The starting design was a 123-residue nanobody modelled against the C-terminal domain of the splicing factor Cactin.

Target sequence: MVAEEQALQREARKGMTDEEAEFSVEASLDNQVYLWSDKYRPRKPRYFNRVHTGFEWNKYNQTHYDMDNPPPKIVQGYKFNIFYPDLIDKSTTPEYFLTSCPDNRDFAILRFHAGPPYEDIAFKIVNREWEYSYKRGFRCQFHNNIFQLWFHFKRYRYRR

Starting nanobody: QVQLQESGGGLVQAGGSLRLSCTASGRTFSIILAGWFRQAPGKEREFVATVTWSSGSTDYADSVKGRFTISRDNAKNTVYLQMNSLKPEDTAVYYCAALVMRRGEEIRMAEYWGQGTQVTVSS

Co-folded model of the target and the binder:
């Protein structure tokens, strides 16, 4: 691992907890045609992603479970850290695209796009509504050559 | 393409007030989340305040809570930051940012940033 990549890895690993595991299973993309490919050799970005699991507590579960008898664990969120150290145009923030999986609507394909020399990269994720609160951990930013997209899923409260 | 344009910065005495505005413009889009960040010389950019567009729910950095108020006008695609009881440590370039959704064959998400507006608080 080159020194630059090691620095990116150290930065991306900040804040990792016992409830988070590495998440590195990519989704396949259809053939990608890059108009810039004769000027820059296309390559996929490297990354360090995490998935967060935990117990889902809602009003129903609070009456049937407690900390001694918890409900099953579920995926509660993700932290994507995509490394773009050689991005030609750093003045634009990388984008992402969400598409429901046609075979199974419980999942979505999350695709990242930044531009040359980087190919798009995609991941299959749980398809639930996102919590867009910065205070609750939402991040969508490009800083120090790392595109961060961090989110947790909303906790639905069944009837009050 | 969505553009964010800030206004309202300037020079103000400690204890004074300023109101920043940021208007998003472009072809068909929806704002999901908008907010303000700031960067003082030699420091990293820091979170100031955000508002969730659909609900109006707000979040603030501890350093500005009680002094700053974020609000939005859905019809004008505009987010505001009312800054009261300003202190010299509030001196920074203030940036507007918005998470924007565009519909098409795919749902496209992107965060846009303004160019920044200088706020200077003299003692």
């Amino acid at each position: 691992m080159v020194a630059e990549e090691q620095a990116l890895q150290r930065e991306a690993r900040k804040g990792m907890t016992d409830e988070e595991a590495e998440f590195s299973v990519e989704a396949s993309l259809d053939n990608q045609v890059y108009l810039w490919s004769d000027k820059y050799r296309p390559r996929k970005p490297r990354y360090f992603n995490r998935v967060h699991t935990g117990f889902e507590w809602n009003k129903y579960n609070q009456t049937h479970y407690d900390m001694d008898n918890p409900p099953p664990k579920i995926v509660q969120g993700y932290k994507f850290n995509i490394f773009y150290p050689d991005l030609i145009d750093k003045s634009t923030t990388p984008e992402y695209f969400l598409t429901s999986c046609p075979d199974n609507r419980d999942f979505a394909i999350l695709r990242f796009h930044a531009g040359p020399p980087y190919e798009d990269i995609a991941f299959k994720i749980v398809n639930r509504e996102w919590e867009y609160s910065y205070k609750r951990g939402f991040r969508c930013q490009f800083h120090n050559n790392i595109f961060q997209l961090w989110f947790h899923f909303k906790r639905y409260r069944y009837r009050r | 393409q969505v553009q964010l344009q800030e206004s309202g910065g300037g020079l103000v005495q400690a204890g004074g007030s300023l109101r920043l505005s940021c208007t998003a413009s472009g072809r068909t889009f929806s704002i999901i989340l908008a907010g303000w960040f700031r960067q003082a010389p030699g420091k990293e950019r820091e979170f100031v305040a955000t508002v969730t567009w659909s609900s109006g729910s707000t979040d603030y950095a501890d350093s500005v809570k009680g002094r700053f108020t974020i609000s939005r006008d859905n019809a004008k695609n505009t987010v505001y930051l009312q800054m009261n009881s300003l202190k010299p440590e509030d001196t920074a370039v203030y940036y507007c940012a918005a998470l924007v959704m565009r519909r098409g064959e795919e749902i496209r998400m992107a965060e846009y940033w303004g160019q920044g507006t200088q706020v200077t608080v003299s003692s």

Residues are numbered sequentially along each chain, without an antibody scheme. The binder's CDR3 lay along the target strand E95–T99, while CDR1, CDR2 and nearby framework residues met the loop residues Y132–K135 and F138. All structures and outcomes described here are computed predictions, untested by experiment.

## Round 1: R108Y

Binder R108, in CDR3, rested against target F97 and formed a salt bridge with E95. With tyrosine there, predicted binding fell sharply. No reliable pose emerged, but losing the charge pair was a plausible cause.

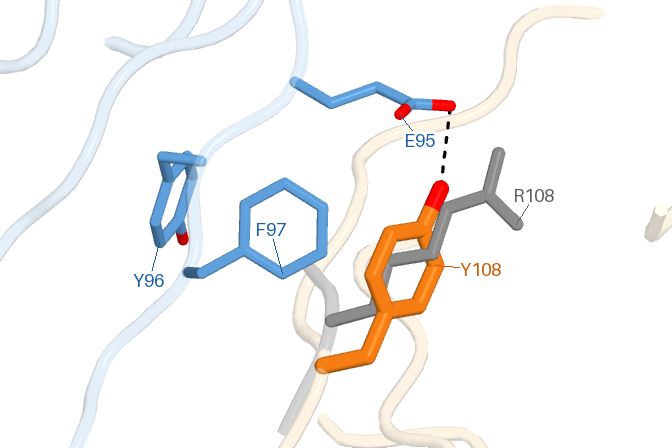
R108Y beside target E95, Y96 and F97, with the old side chain gray, the new one orange and target residues blue. Throughout, dashed lines are the polar contacts of just the one model drawn; the text follows the consensus of the predictions, so the two can differ.

## Round 2: T50P

Binder T50, in CDR2, lay against target Y134. After T50P, the binder was predicted to hold on about as tightly as the current lead, still the starting design. Proline kept the contact, perhaps because it is similarly compact, but was not adopted.

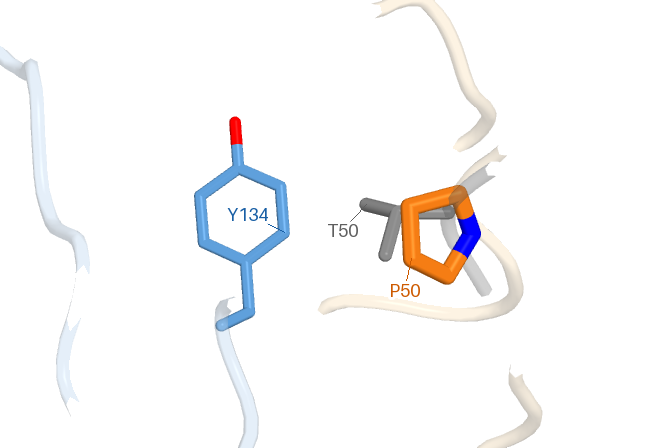
T50P beside target Y134.

## Round 3: I32M and M109L

Binder I32, in CDR1, touched target Y132, while M109, in CDR3, met target Y96 through packing and a backbone hydrogen bond. The pair brought no appreciable change in predicted binding and was set aside. Those contacts survived, as might be expected of conservative hydrophobic swaps, and binder R102 gained a salt bridge to target E95.

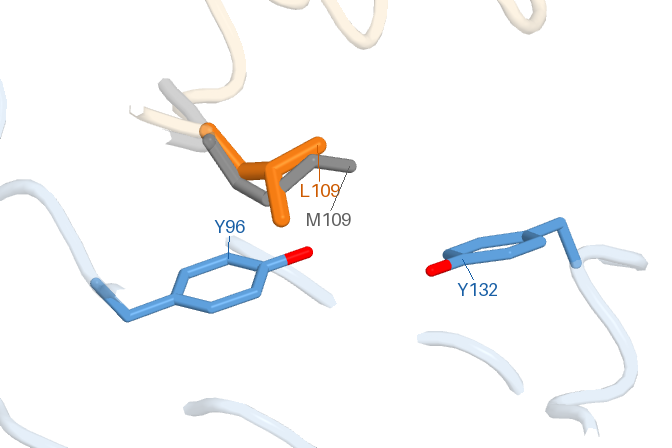
M109L with target Y96 and Y132.

## Round 4: E106G

Binder E106, in CDR3, touched target F97, hydrogen-bonded to T99 and paired with R111. The glycine variant underperformed the current lead in the predictions. It could not be placed reliably, probably because glycine offers neither the charge nor the reach of glutamate.

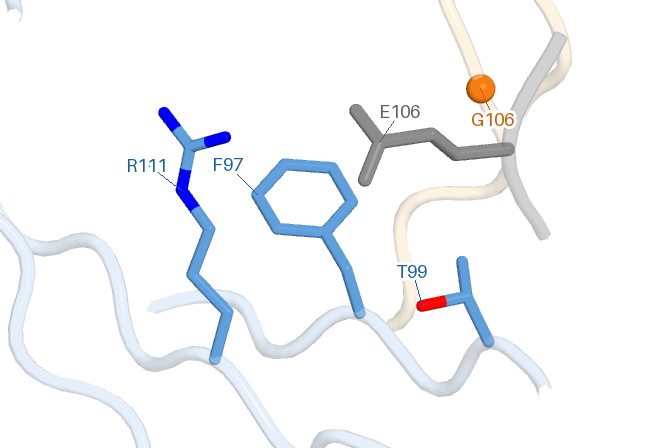
E106G with target F97, T99 and R111.

## Round 5: T52I

Binder T52, in CDR2, only grazed target Y132. In predicted binding, T52I was an improvement, and the variant became the current lead. Isoleucine also just brushed the ring, so the contacts did not explain the gain.

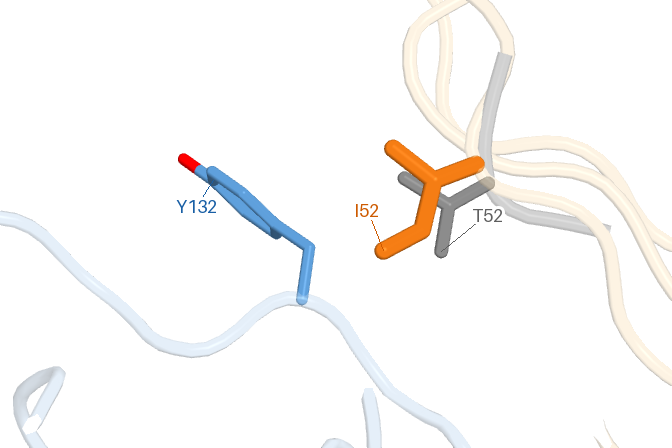
T52I beside target Y132.

## Round 6: I32L and T50V

In the current lead, binder I32 had no persistent target contact, and T50 lay against target Y134. Together, these swaps greatly weakened the modelled interaction. With no dependable pose, and neither swap tested alone, the cause remained unresolved.

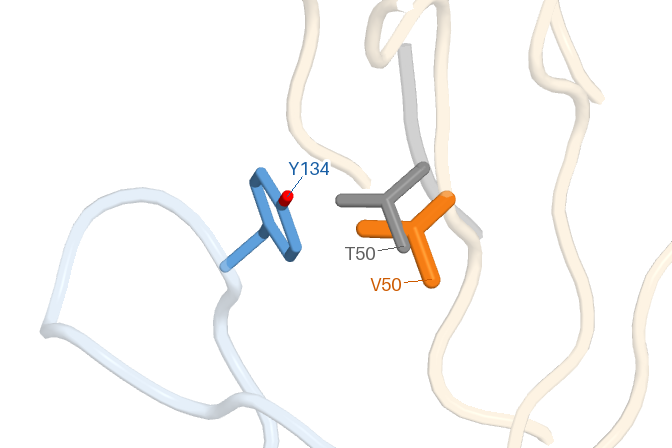
T50V beside target Y134.

## Round 7: R103P

Binder R103, in CDR3, made no lasting contact with the target. With proline there, predicted binding dropped steeply. No convincing complex resulted; proline's constrained backbone may have distorted the loop.

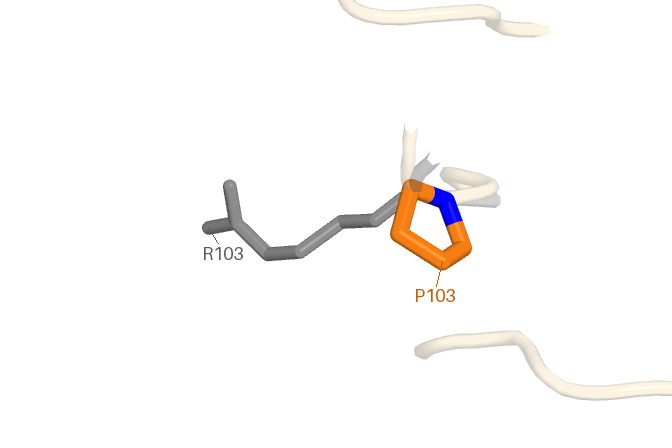
R103P, with no target residue near enough to draw.

## Round 8: I32V and R102G

Binder I32 lacked a steady partner, whereas R102, in CDR3, formed a salt bridge with target E95. After both swaps, the binder was expected to hold on far more loosely than the current lead. Its placement was uncertain. Lost charge or a more flexible CDR3 could have been responsible, although this round alone could not separate the swaps.

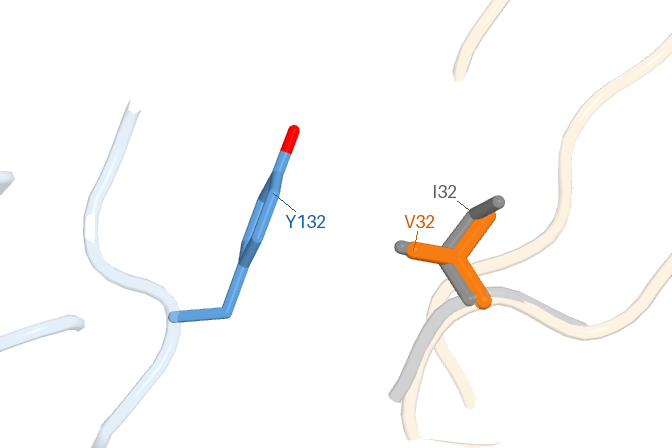
I32V beside target Y132.

## Round 9: I52W and R108T

Binder I52 brushed target Y132, and R108 lay against target E95 and F97. The combination gave a much worse predicted binder. No trustworthy pose was found. Tryptophan may have crowded the target loop, or threonine may have been too short to reach the strand.

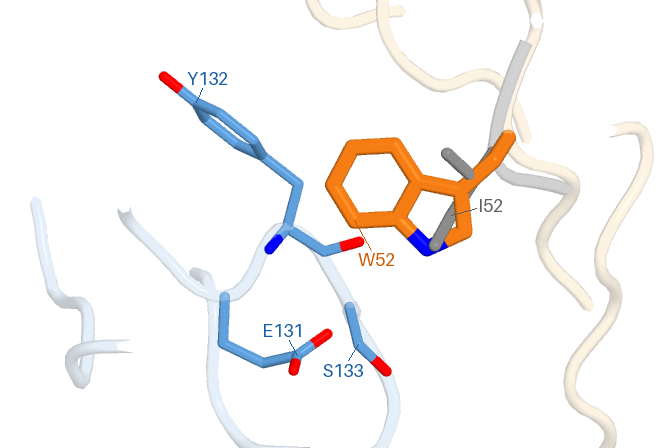
I52W laid onto the earlier design's pose, with target E131, Y132 and S133.

## Round 10: A110G

Binder A110, in CDR3, sat against target E95. Set against the current lead, A110G fell far short in the predictions. The complex was poorly defined; removing the methyl group may have both cost packing and loosened the backbone.

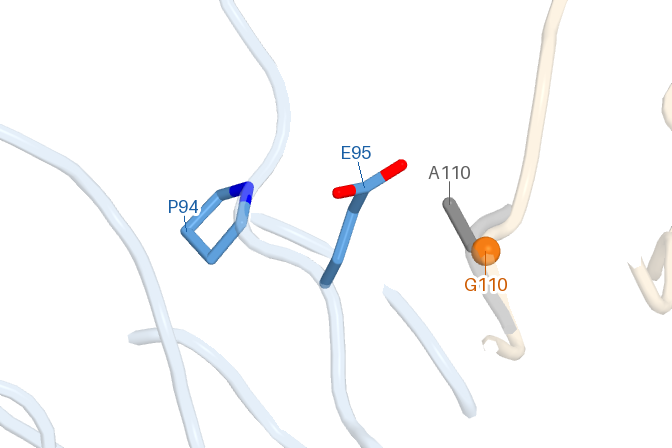
A110G with target P94 and E95.

## Round 11: E106G

In the lead carrying T52I, binder E106 still touched target F97 and paired with R111. For predicted binding, glycine was a large step backward. Again no reliable pose emerged, supporting the inference that this acidic side chain helped anchor CDR3.

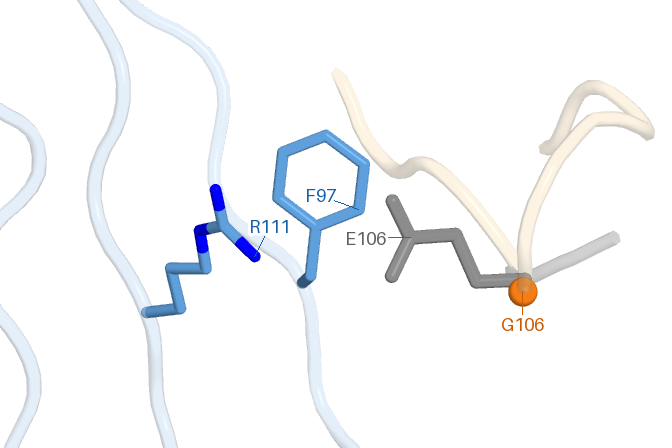
E106G with target F97 and R111.

## Round 12: I32V

Binder I32 had no consistent target contact in the current lead. On its own, I32V strengthened the predicted interaction, and it was carried forward with T52I. Valine settled against target Y132, suggesting that a shorter hydrophobic side chain fitted better. This also implicated R102G in the loss of round 8.

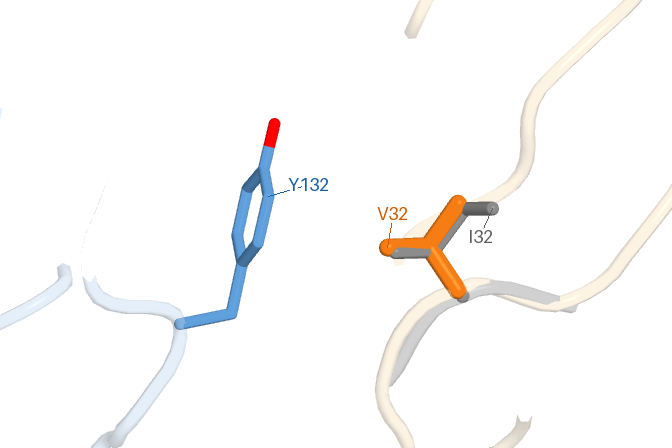
I32V beside target Y132.

## Round 13: R102W

Binder R102 now only skimmed target E95. With tryptophan in its place, predicted binding went down. W102 found no steady partner. Elsewhere, binder D59 traded its salt bridge with target K135 for a hydrogen bond to S133, and binder F47 and E111 lost packing against target K135 and Y134, respectively. Taken with R102G, this suggested that a positive charge near E95 was useful.

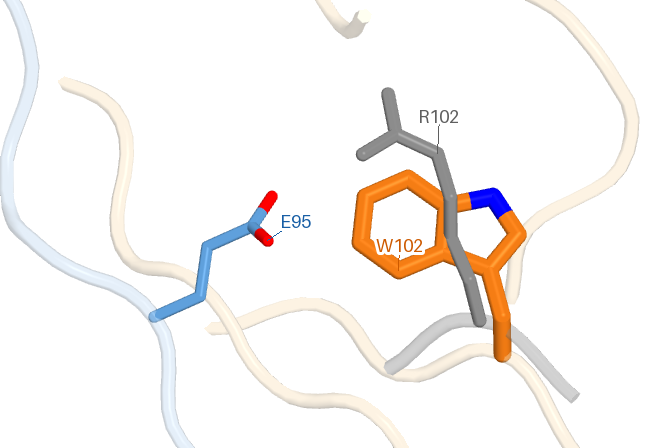
R102W with target E95.

## Round 14: L99N

Binder L99, in CDR3, nestled against target Y132 and F138. After L99N, the modelled grip was far looser than that of the current lead. Asparagine instead hydrogen-bonded to target Y96, while binder L33 and T50 lost contact with target Y134, and F47 with K135. One polar bond apparently could not replace hydrophobic packing among the aromatic rings.

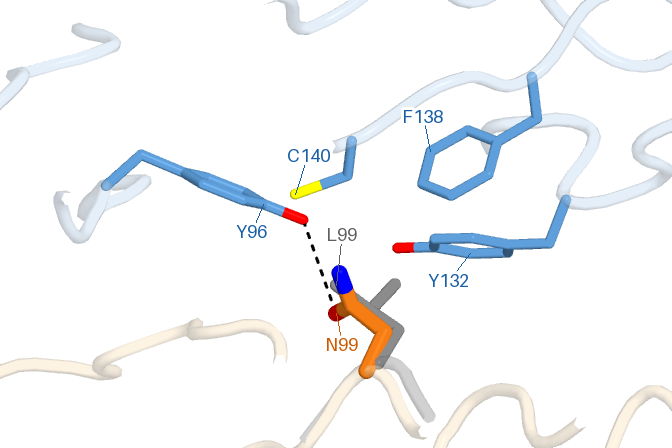
L99N with target Y96, Y132, F138 and C140.

## Round 15: G35Y and I107M

Binder G35, in CDR1, grazed target Y134, and I107, in CDR3, lightly touched target Y96, F97 and L98. These swaps made a far poorer predicted binder. It had no dependable pose. Tyrosine may have been too large for the glycine site, but methionine's contribution could not be excluded.

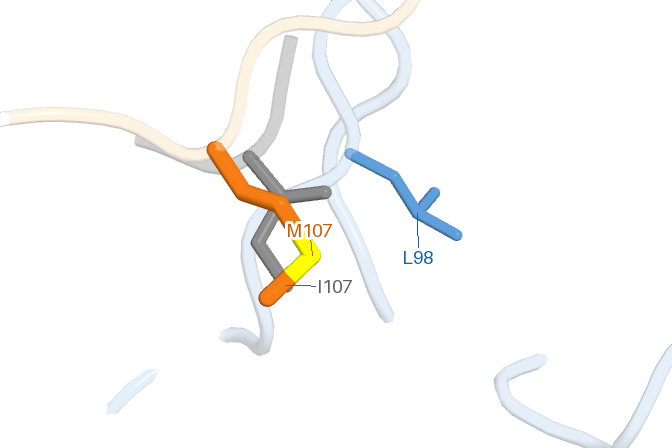
I107M beside target L98.

## Round 16: T50I

Binder T50 still rested on target Y134. The isoleucine variant underperformed the current lead by a wide computed margin. No convincing pose resulted. Since compact proline had been tolerated in the starting design, limited room seemed a likelier reason than the missing hydroxyl.

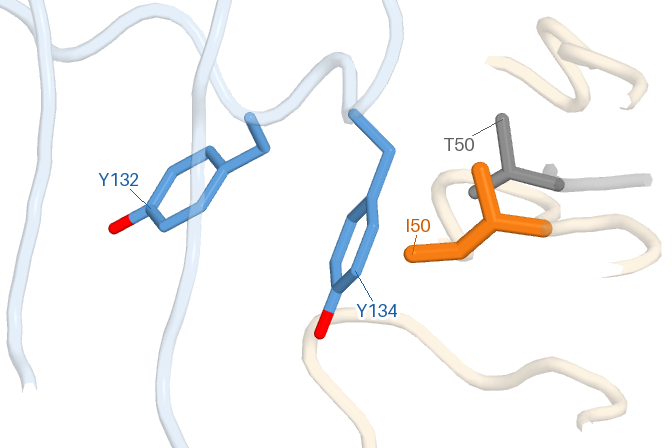
T50I with target Y132 and Y134.

## Round 17: I107V and E111M

Binder I107 skimmed target Y96–L98. Binder E111, also in CDR3, touched target Y134 and C140, with a hydrogen bond to Y134 and a backbone hydrogen bond to T93. In predicted binding, the pair improved on the current lead, and both swaps were kept.

V107 formed a backbone hydrogen bond with target L98, while M111 retained only the C140 contact. Binder I52 now pressed against target Y132, and D59 exchanged its K135 salt bridge for a hydrogen bond to S133. Binder L33 lost contact with Y132, and F47 with K135. Better strand pairing or a nonpolar neighbour for C140 may have helped, but neither swap was tested alone.

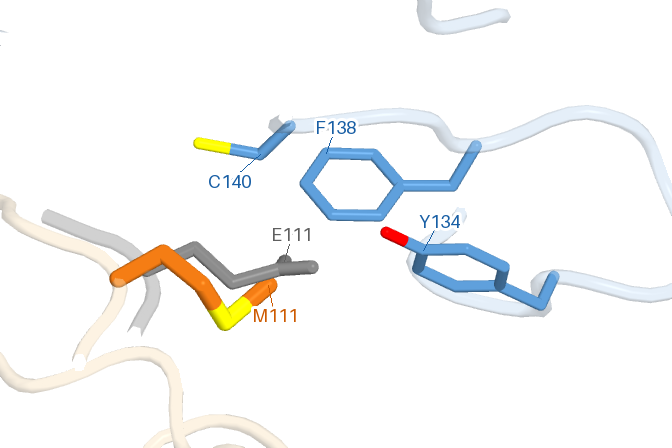
E111M with target Y134, F138 and C140.

## The final design and the target's preferences

The best design carried I32V, T52I, I107V and E111M. It had a confidently modelled interface and was predicted to bind far better than the start.

Final sequence: QVQLQESGGGLVQAGGSLRLSCTASGRTFSIVLAGWFRQAPGKEREFVATVIWSSGSTDYADSVKGRFTISRDNAKNTVYLQMNSLKPEDTAVYYCAALVMRRGEEVRMAMYWGQGTQVTVSS

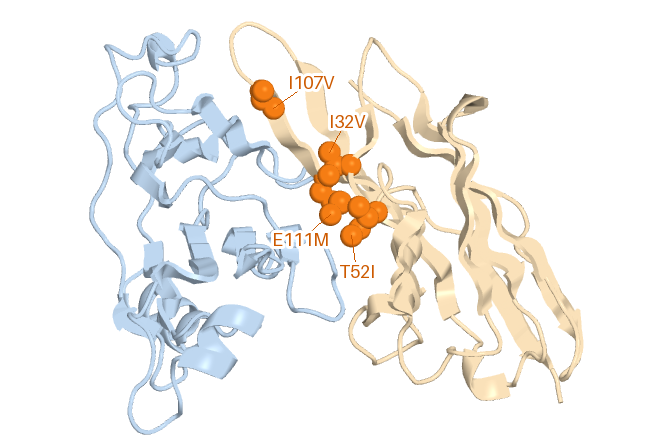
The final complex, with the target pale blue, the binder pale orange and side chains that differ from the start as orange spheres.

Along the target strand, the predictions favored a CDR3 that paired its backbone with Y96 and L98 through hydrophobic residues at binder positions 109 and 107. Complementary charges flanked this pairing, with binder E106 facing target R111, and binder R108 and probably R102 near target E95. Alanine was preferred to glycine at binder position 110, and M111 suited target C140 when accompanied by V107.

Around target Y132, Y134 and F138, the predictions favored aliphatic side chains at binder V32, I52 and L99, and a compact residue at position 50. Binder L33, F37 and F47 completed this patch, and D59, Y60 and D62 engaged target S133 or K135, although none was varied. The results argued against removing the charges at binder positions 102, 106 and 108, introducing glycine or proline at the CDR3 sites tested, making position 99 polar, or enlarging position 50. Large aromatic residues at 35 and 52 were also suspect, though only on the evidence of paired swaps.